# Tuning a minibinder against holo-[acyl-carrier-protein] synthase

The target is holo-[acyl-carrier-protein] synthase from Actinomycetota, the enzyme that attaches a phosphopantetheine arm to acyl carrier protein. The site spans helices, strands and loops, mixing arginines and acidic residues with small nonpolar patches.

Target sequence: MSGAVVLGVGVDLVHVPSFEQQLELAGSRFAGVFTPGERRDVADRAAGHGGGSGRHLAVRWAAKEALVKAWSASLFGEPPVMGDEALRQVEVVCDAWGRPRLRLLGAVATHLPDVETHLSLAHDADHALAYVLLTH

Starting binder, 93 residues: MNYKKLTPEEKKAFDDAAKTIEEFAAAGKSDLELLLELVKRAYESGSSDTGTLAEEALYEKGYPALSEILFNAFWAGTKEEAEKAAEELLKAQ

The predicted pose of the binder on its target:
């Protein structure tokens, strides 16, 4: 950890059935935050595992929220920089072995140019969880 | 977007989109022609990164309105649905 500084920590826990219900609502903005890459990855995972796409979307929603919470923590005492549009500029990408990382896009990347993100995802039973650590 | 953190495959996807944007602008192609080409390439690539990085290339090259259109068009399920969505979103500008 020589030279690394923790800027913020964020965690988000999502109840998957409740999240799935929100996705089904007319006018839901939850569906509008997933990137083309995330939508393709989730569709591939749902096909390979026989389950619905909802839990895979839920864990990615959790990751986006955890990033925003970690960023918010780094700004303690200061007003937020971006509103809800930040969520679609935070992308979960996976390598060939399914290991996740965050890719920052658009204005989020502009505001966080020298920040390293560290992501861990979990899901069990009816919940999905994401943990994000921001370092400099 | 932090280009240095991209993998070689992600860099290629971004660079290819950026080159297409520059070539279409130099050739005087319409916004619709550009959007349709980027949708085509994203669906033909076999890579989940190509769509996202094409919209990011539009944003970074100074086409934020087209970037927004591409993001929303990729919500459609098939290439043909995405192409139609891009056309309709552009007309709504």
């Amino acid at each position: 950890m020589s030279g690394a500084v923790v800027l913020g920590v964020g965690v988000d826990l999502v109840h998957v059935p409740s999240f799935e219900q929100q996705l089904e609502l007319a006018g839901s903005r939850f569906a509008g935050v997933f990137t083309p890459g995330e939508r393709r990855d989730v569709a591939d995972r749902a096909a390979g595992h026989g389950g619905g796409s909802g839990r895979h979307l839920a864990v990615r929603w959790a990751a986006k929220e955890a990033l925003v919470k970690a960023w918010s923590a780094s700004l303690f005492g200061e007003p937020p920089v971006m509103g809800d549009e930040a969520l679609r500029q935070v992308e979960v990408v996976c390598d060939a072995w399914g290991r996740p990382r965050l890719r920052l896009l658009g204005a989020v990347a502009t505001h966080l140019p020298d920040v390293e993100t560290h992501l861990s995802l979990a899901h069990d039973a009816d919940h999905a969880l994401a943990y994000v650590l921001l370092t400099h | 977007m932090n280009y240095k953190k991209l993998t070689p495959e992600e860099k290629k996807a971004f660079d290819d989109a950026a080159k297409t944007i520059e070539e279409f602008a130099a050739a005087g192609k319409s916004d619709l022609e550009l959007l349709l080409e980027l949708v085509k390439r994203a669906y033909e690539s076999g890579s989940s990164d190509t769509g996202t990085l094409a919209e990011e290339a539009l944003y970074e090259k100074g086409y934020p309105a087209l970037s927004e259109i591409l993001f929303n068009a990729f919500w459609a399920g098939t290439k043909e649905e995405a192409e139609k969505a891009a056309e309709e979103l552009l007309k709504a500008q």

All structures and binding effects described here are computational predictions, and none has been measured. Each step makes a mutation in the parent, meaning the best binder so far, and is judged against it.

## 1. W75E

What happens when the binder's loop tryptophan W75 becomes glutamate?

Result: Predicted affinity is about the same, and the parent stays. W75 rests against target A31 and R39, whereas glutamate only grazes these residues and G32. The ring's contacts appear dispensable in this parent, and the new charge finds no salt bridge.

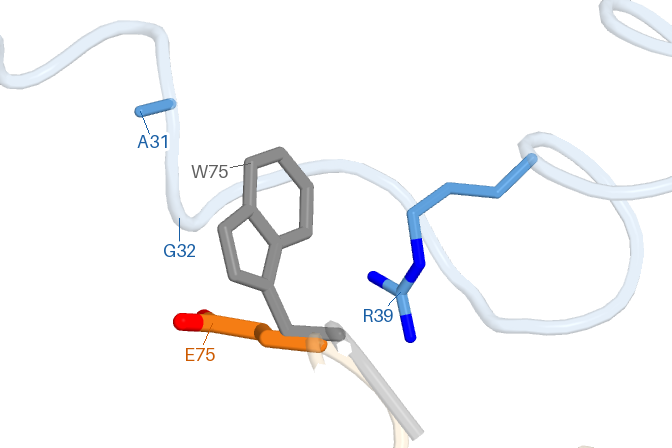
W75E near target A31, G32 and R39, with the old side chain gray, the new one orange and target residues blue. In every panel, a dashed line is a polar contact in that particular model; the discussion ignores those that don't recur across predictions.

## 2. E10W

How does tryptophan fare in place of E10, in the binder's first helix?

Result: E10W is computed to be unfavorable and is dropped. Glutamate forms salt bridges with target R101 and R103, which a neutral ring cannot reproduce. That probably explains the loss, though the tryptophan cannot be placed reliably.

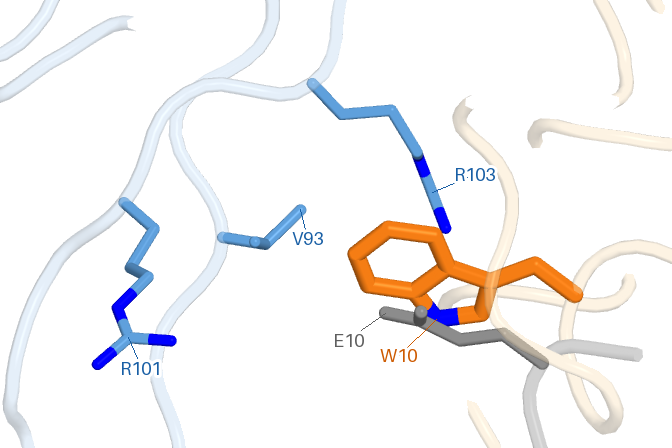
E10W with target V93, R101 and R103.

## 3. F71S

What follows from shrinking F71, in the binder's fourth helix, to serine?

Result: This is a predicted loss, so F71 remains. Its ring lies across target G32, V33, F34, T35 and R88. Serine's position is uncertain, but such a small, polar side chain is unlikely to cover that surface.

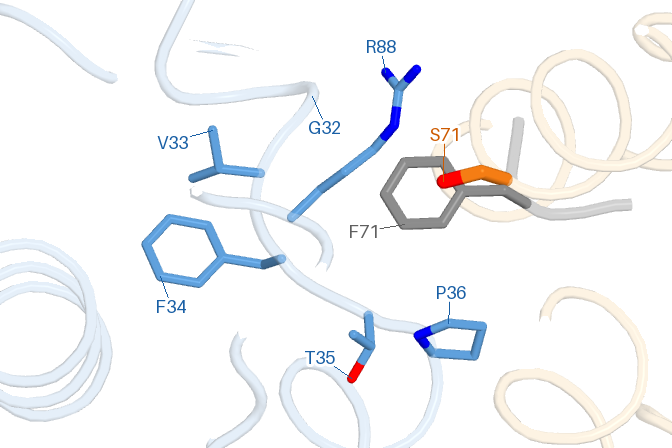
F71S beside target G32 through P36 and R88.

## 4. S47D

What does aspartate do in place of the binder's loop residue S47?

Result: Predicted affinity is much higher, and S47D enters the parent. Serine only brushes target R40, while D47 hydrogen-bonds to it through the binder backbone. Aspartate may favor a suitable loop shape, and its charge may suit the nearby arginine, although no salt bridge appears. Elsewhere, binder E10 gains packing against target R103, and binder S48 loses packing against R40.

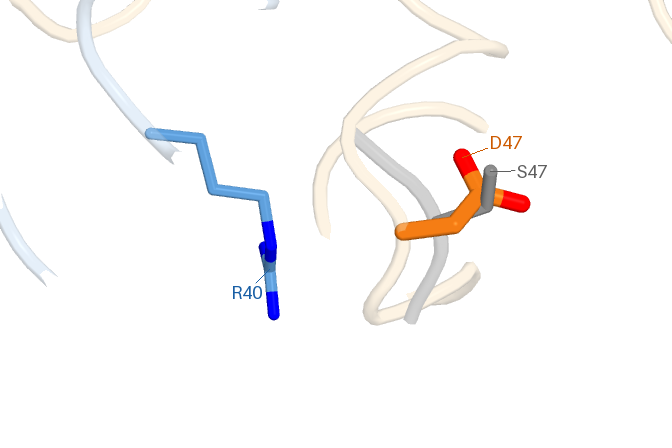
S47D next to target R40.

## 5. A42Y

What if A42, in the binder's second helix, grows into tyrosine?

Result: The mutation is expected to hurt and is set aside. Alanine has no consistent target contact in this parent. Tyrosine leans against target P36 and R40, hydrogen-bonds to the P36 backbone and bonds to R40 through its own backbone. Binder E10 loses its packing with target R103, but the contacts do not clearly explain the loss.

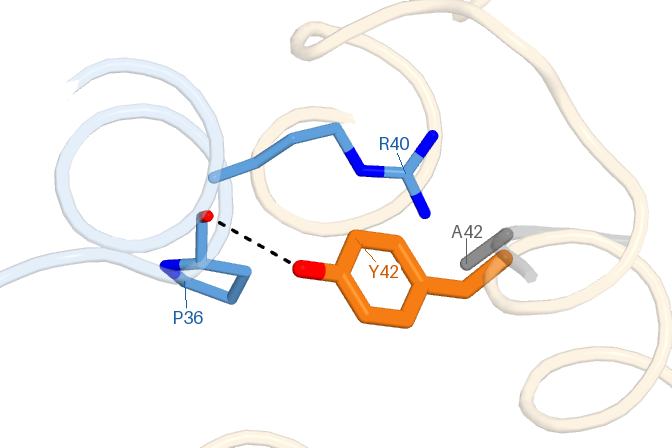
A42Y with target P36 and R40.

## 6. F74L

How does leucine compare with phenylalanine at binder loop position 74?

Result: F74L brings a predicted gain and is carried forward. Both residues sit against target P36 and use their backbone to hydrogen-bond to target R39. The differences lie elsewhere: binder M1 meets target L105, and binder S48 gains packing and a hydrogen bond with target R40. The smaller leucine may let the binder settle more snugly.

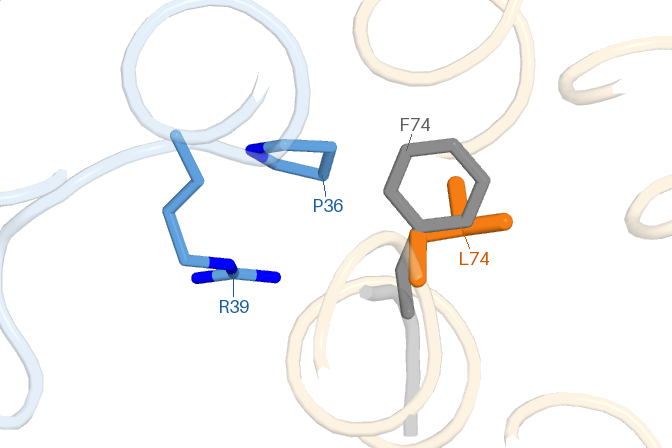
F74L beside target P36 and R39.

## 7. A42Y

With L74 now in the parent, what does A42Y do?

Result: Predicted affinity is much lower, and alanine stays. Unlike alanine, tyrosine again engages target P36 and R40. Binder S45 and T52 gain contacts with target R40 and T35, respectively, but binder M1, N2 and G46 lose theirs with target L105, P113 and R40. The bulky ring may shift the binder, making local contacts at the expense of others.

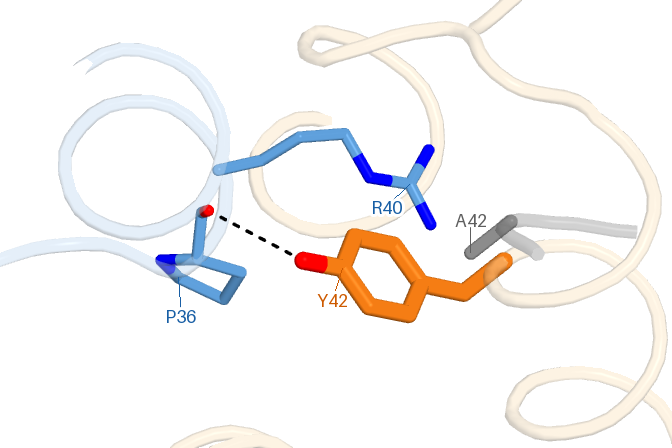
A42Y near target P36 and R40.

## 8. E68S

What is the effect of serine replacing E68 in the binder's fourth helix?

Result: E68S is computed to be unfavorable and is not kept. Glutamate forms a salt bridge with target R88, which serine scarcely reaches, so the missing charge and length are likely causes. Binder S48 also loses its hydrogen bond to target R40, while binder W75 gains contact with target R39.

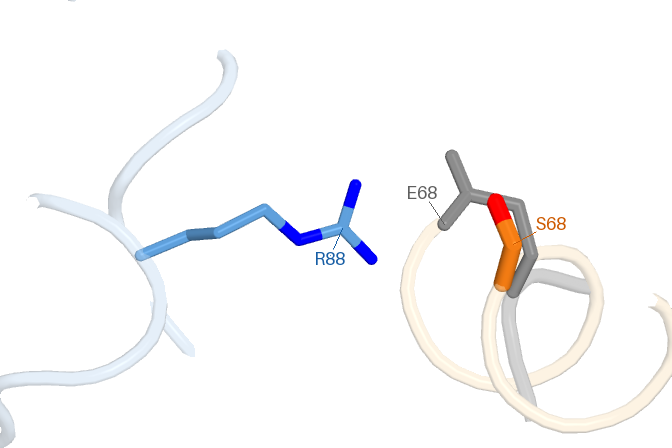
E68S opposite target R88.

## 9. E55V

What happens when E55, in the binder's third helix, becomes valine?

Result: A large predicted gain puts E55V into the parent. Both side chains only skim target P36, so direct contacts do not explain it. Binder W75 gains packing with target R39 and loses a hydrogen bond to the P36 backbone. One possibility is that valine avoids the cost of holding an unpaired charge beside a nonpolar proline.

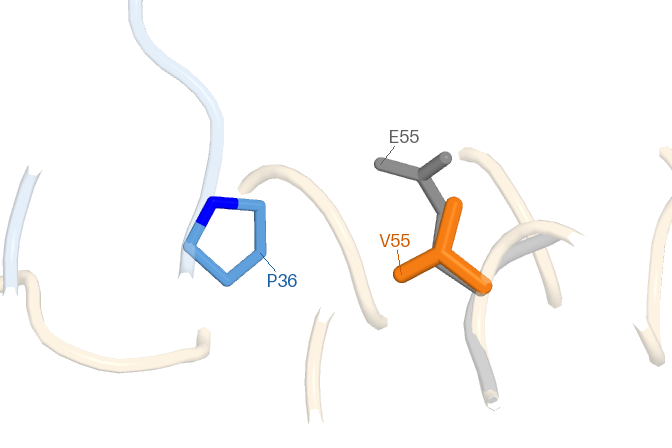
E55V beside target P36.

## 10. D49H

How does histidine fare in place of D49, also in the binder's third helix?

Result: The mutation is computed to be roughly neutral, and D49 stays. A salt bridge with target R103 gives way to a glancing contact, and binder D47 and S48 lose contacts with target R40. It is unclear why this costs so little, though binder E10 still pairs with R103.

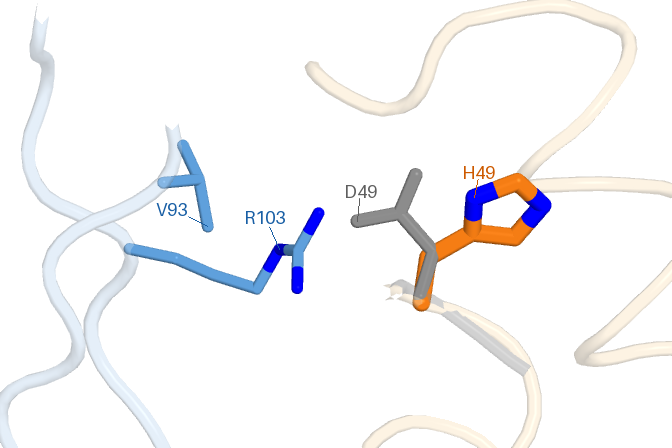
D49H with target V93 and R103.

## 11. F71D

What if the binder's F71 becomes aspartate, within reach of target arginines?

Result: F71D is a large predicted loss and is discarded. Aspartate keeps the backbone hydrogen bond to target R39 and adds salt bridges with R39 and R88. However, the ring's packing against target F34, T35, P36 and R88 disappears, and binder G46 and S48 lose contacts with target R40. Together with F71S, this suggests that the position needs nonpolar bulk more than charge pairing.

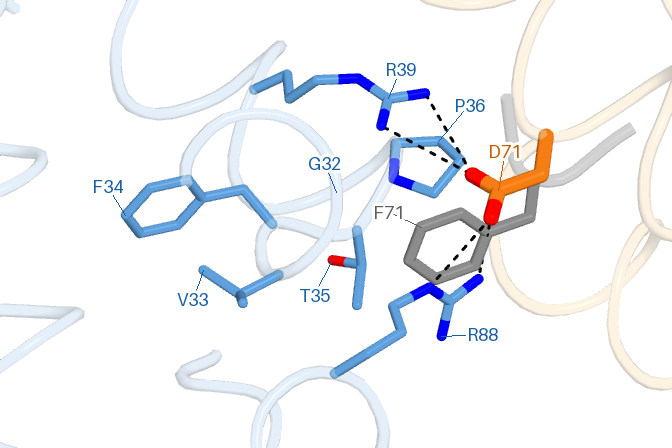
F71D among target G32 through P36, R39 and R88.

## 12. S48M

What does methionine do in place of the binder's loop residue S48?

Result: It is expected to hurt considerably, so serine is retained. S48 nestles against target G37 and R40 and hydrogen-bonds to R40 and D41. Methionine contacts target G37, D41 and V93, and its backbone bonds to target R103, but serine's hydrogen bonds are gone. Covering the charged D41 without offering a polar partner may be costly.

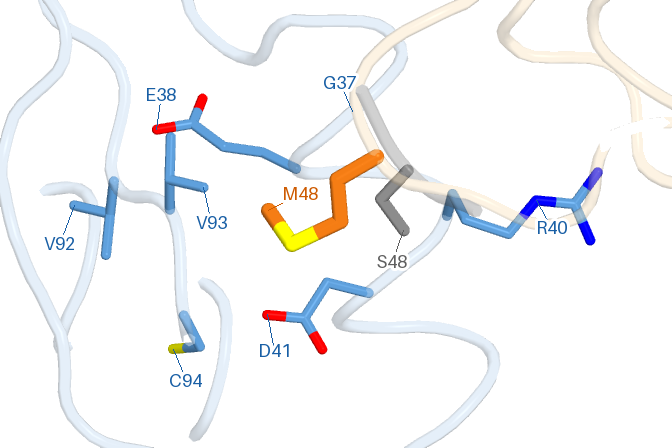
S48M with target residues including G37, R40, D41 and V93.

## 13. T52S

What follows from changing T52, in the binder's third helix, to serine?

Result: Predicted affinity is essentially unchanged, and the parent keeps threonine. Serine preserves the hydrogen bonds to target E91 and the G37 backbone, while giving up packing against target E91 and L105. The shared hydroxyl seems to matter more than threonine's methyl group.

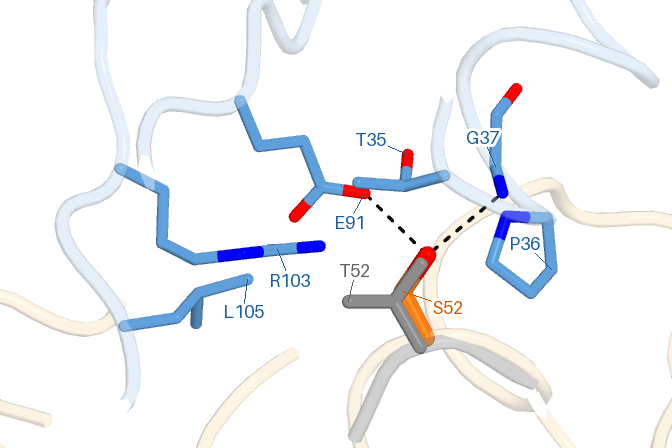
T52S with target residues including G37, E91 and L105.

## 14. A76T

How does threonine compare with alanine at binder loop position 76?

Result: There is no clear predicted gain or loss, so A76 remains. Either residue makes only marginal contact with target R39, suggesting that this position sits at the fringe of the interface.

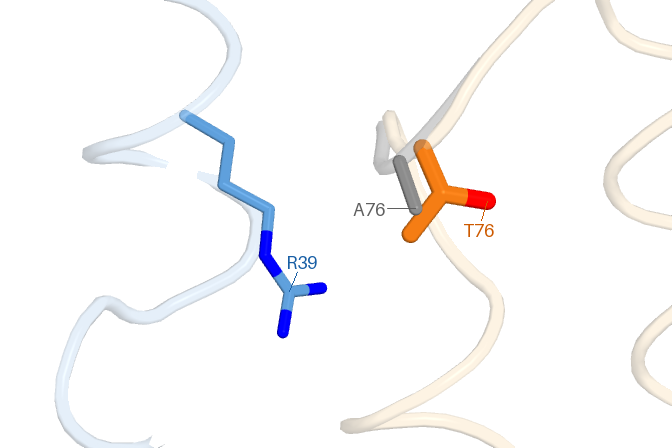
A76T near target R39.

## 15. S48H

What happens when the binder's S48 becomes histidine?

Result: S48H is expected to make little difference and is not adopted. Histidine lies against target R40 and D41, trading serine's hydrogen bonds to them for one with target D44. Binder G46 loses its backbone bond to R40. Set beside S48M, this suggests that side-chain hydrogen bonding matters more here than small size.

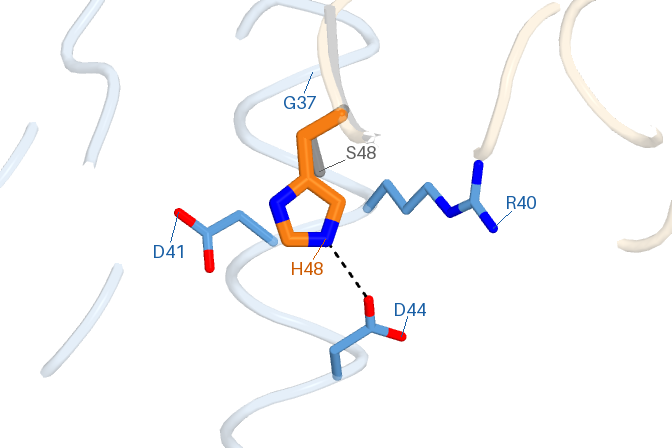
S48H with target G37, R40, D41 and D44.

## 16. E56Y

What is the effect of tyrosine replacing E56 in the binder's third helix?

Result: Predicted affinity is lower, and E56 stays. Glutamate rests on target L105 and hydrogen-bonds to the backbone of target G106. Tyrosine touches both but lacks that bond, and binder T52 loses its packing with L105. The ring apparently does not make up for these losses.

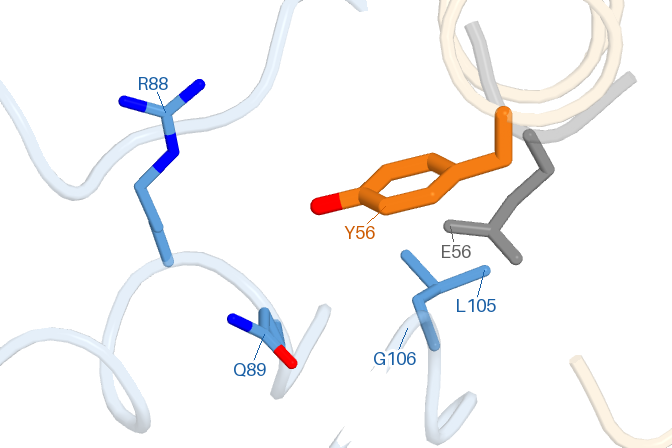
E56Y beside target R88, Q89, L105 and G106.

## The best design

The best design is S47D+E55V+F74L. Its predicted affinity is much higher than that of the start, and its interface is modelled with confidence.

Final sequence: MNYKKLTPEEKKAFDDAAKTIEEFAAAGKSDLELLLELVKRAYESGDSDTGTLAVEALYEKGYPALSEILFNALWAGTKEEAEKAAEELLKAQ

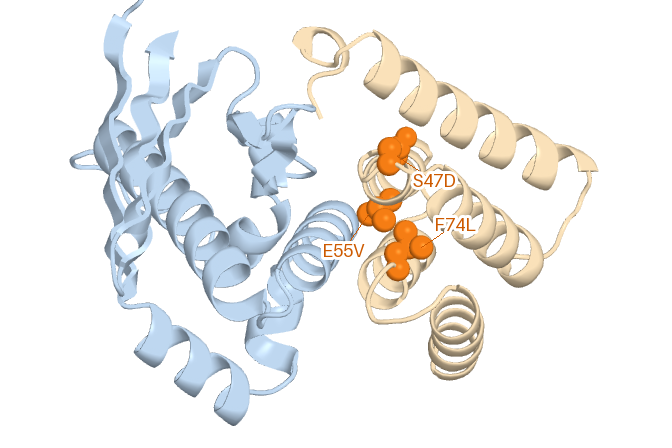
The final complex, with the target pale blue, the binder pale orange and the side chains of S47D+E55V+F74L as orange spheres.

## What this target wants from a binder

The predictions favor a large nonpolar side chain, here phenylalanine, at binder position 71, over target F34 through P36. They also favor glutamates at binder positions 10, 68 and 56, which respectively meet the target's R101 and R103 pair, R88 and the G106 backbone.

Near target R40 and D41, the preferred binder loop has aspartate at 47 and a hydrogen-bonding residue, serine or histidine, at 48. Around target P36, modest nonpolar residues do best: valine at binder position 55 and leucine at 74. Either threonine or serine serves at 52, and positions 49, 75 and 76 each tolerate the one replacement tried.

The predictions argue against small polar or acidic residues at binder position 71, methionine at 48, tyrosine at 42 or 56, and removing the charge at 10 or 68. New contacts alone are a poor guide: A42Y adds packing and F71D adds salt bridges, yet both lower predicted affinity.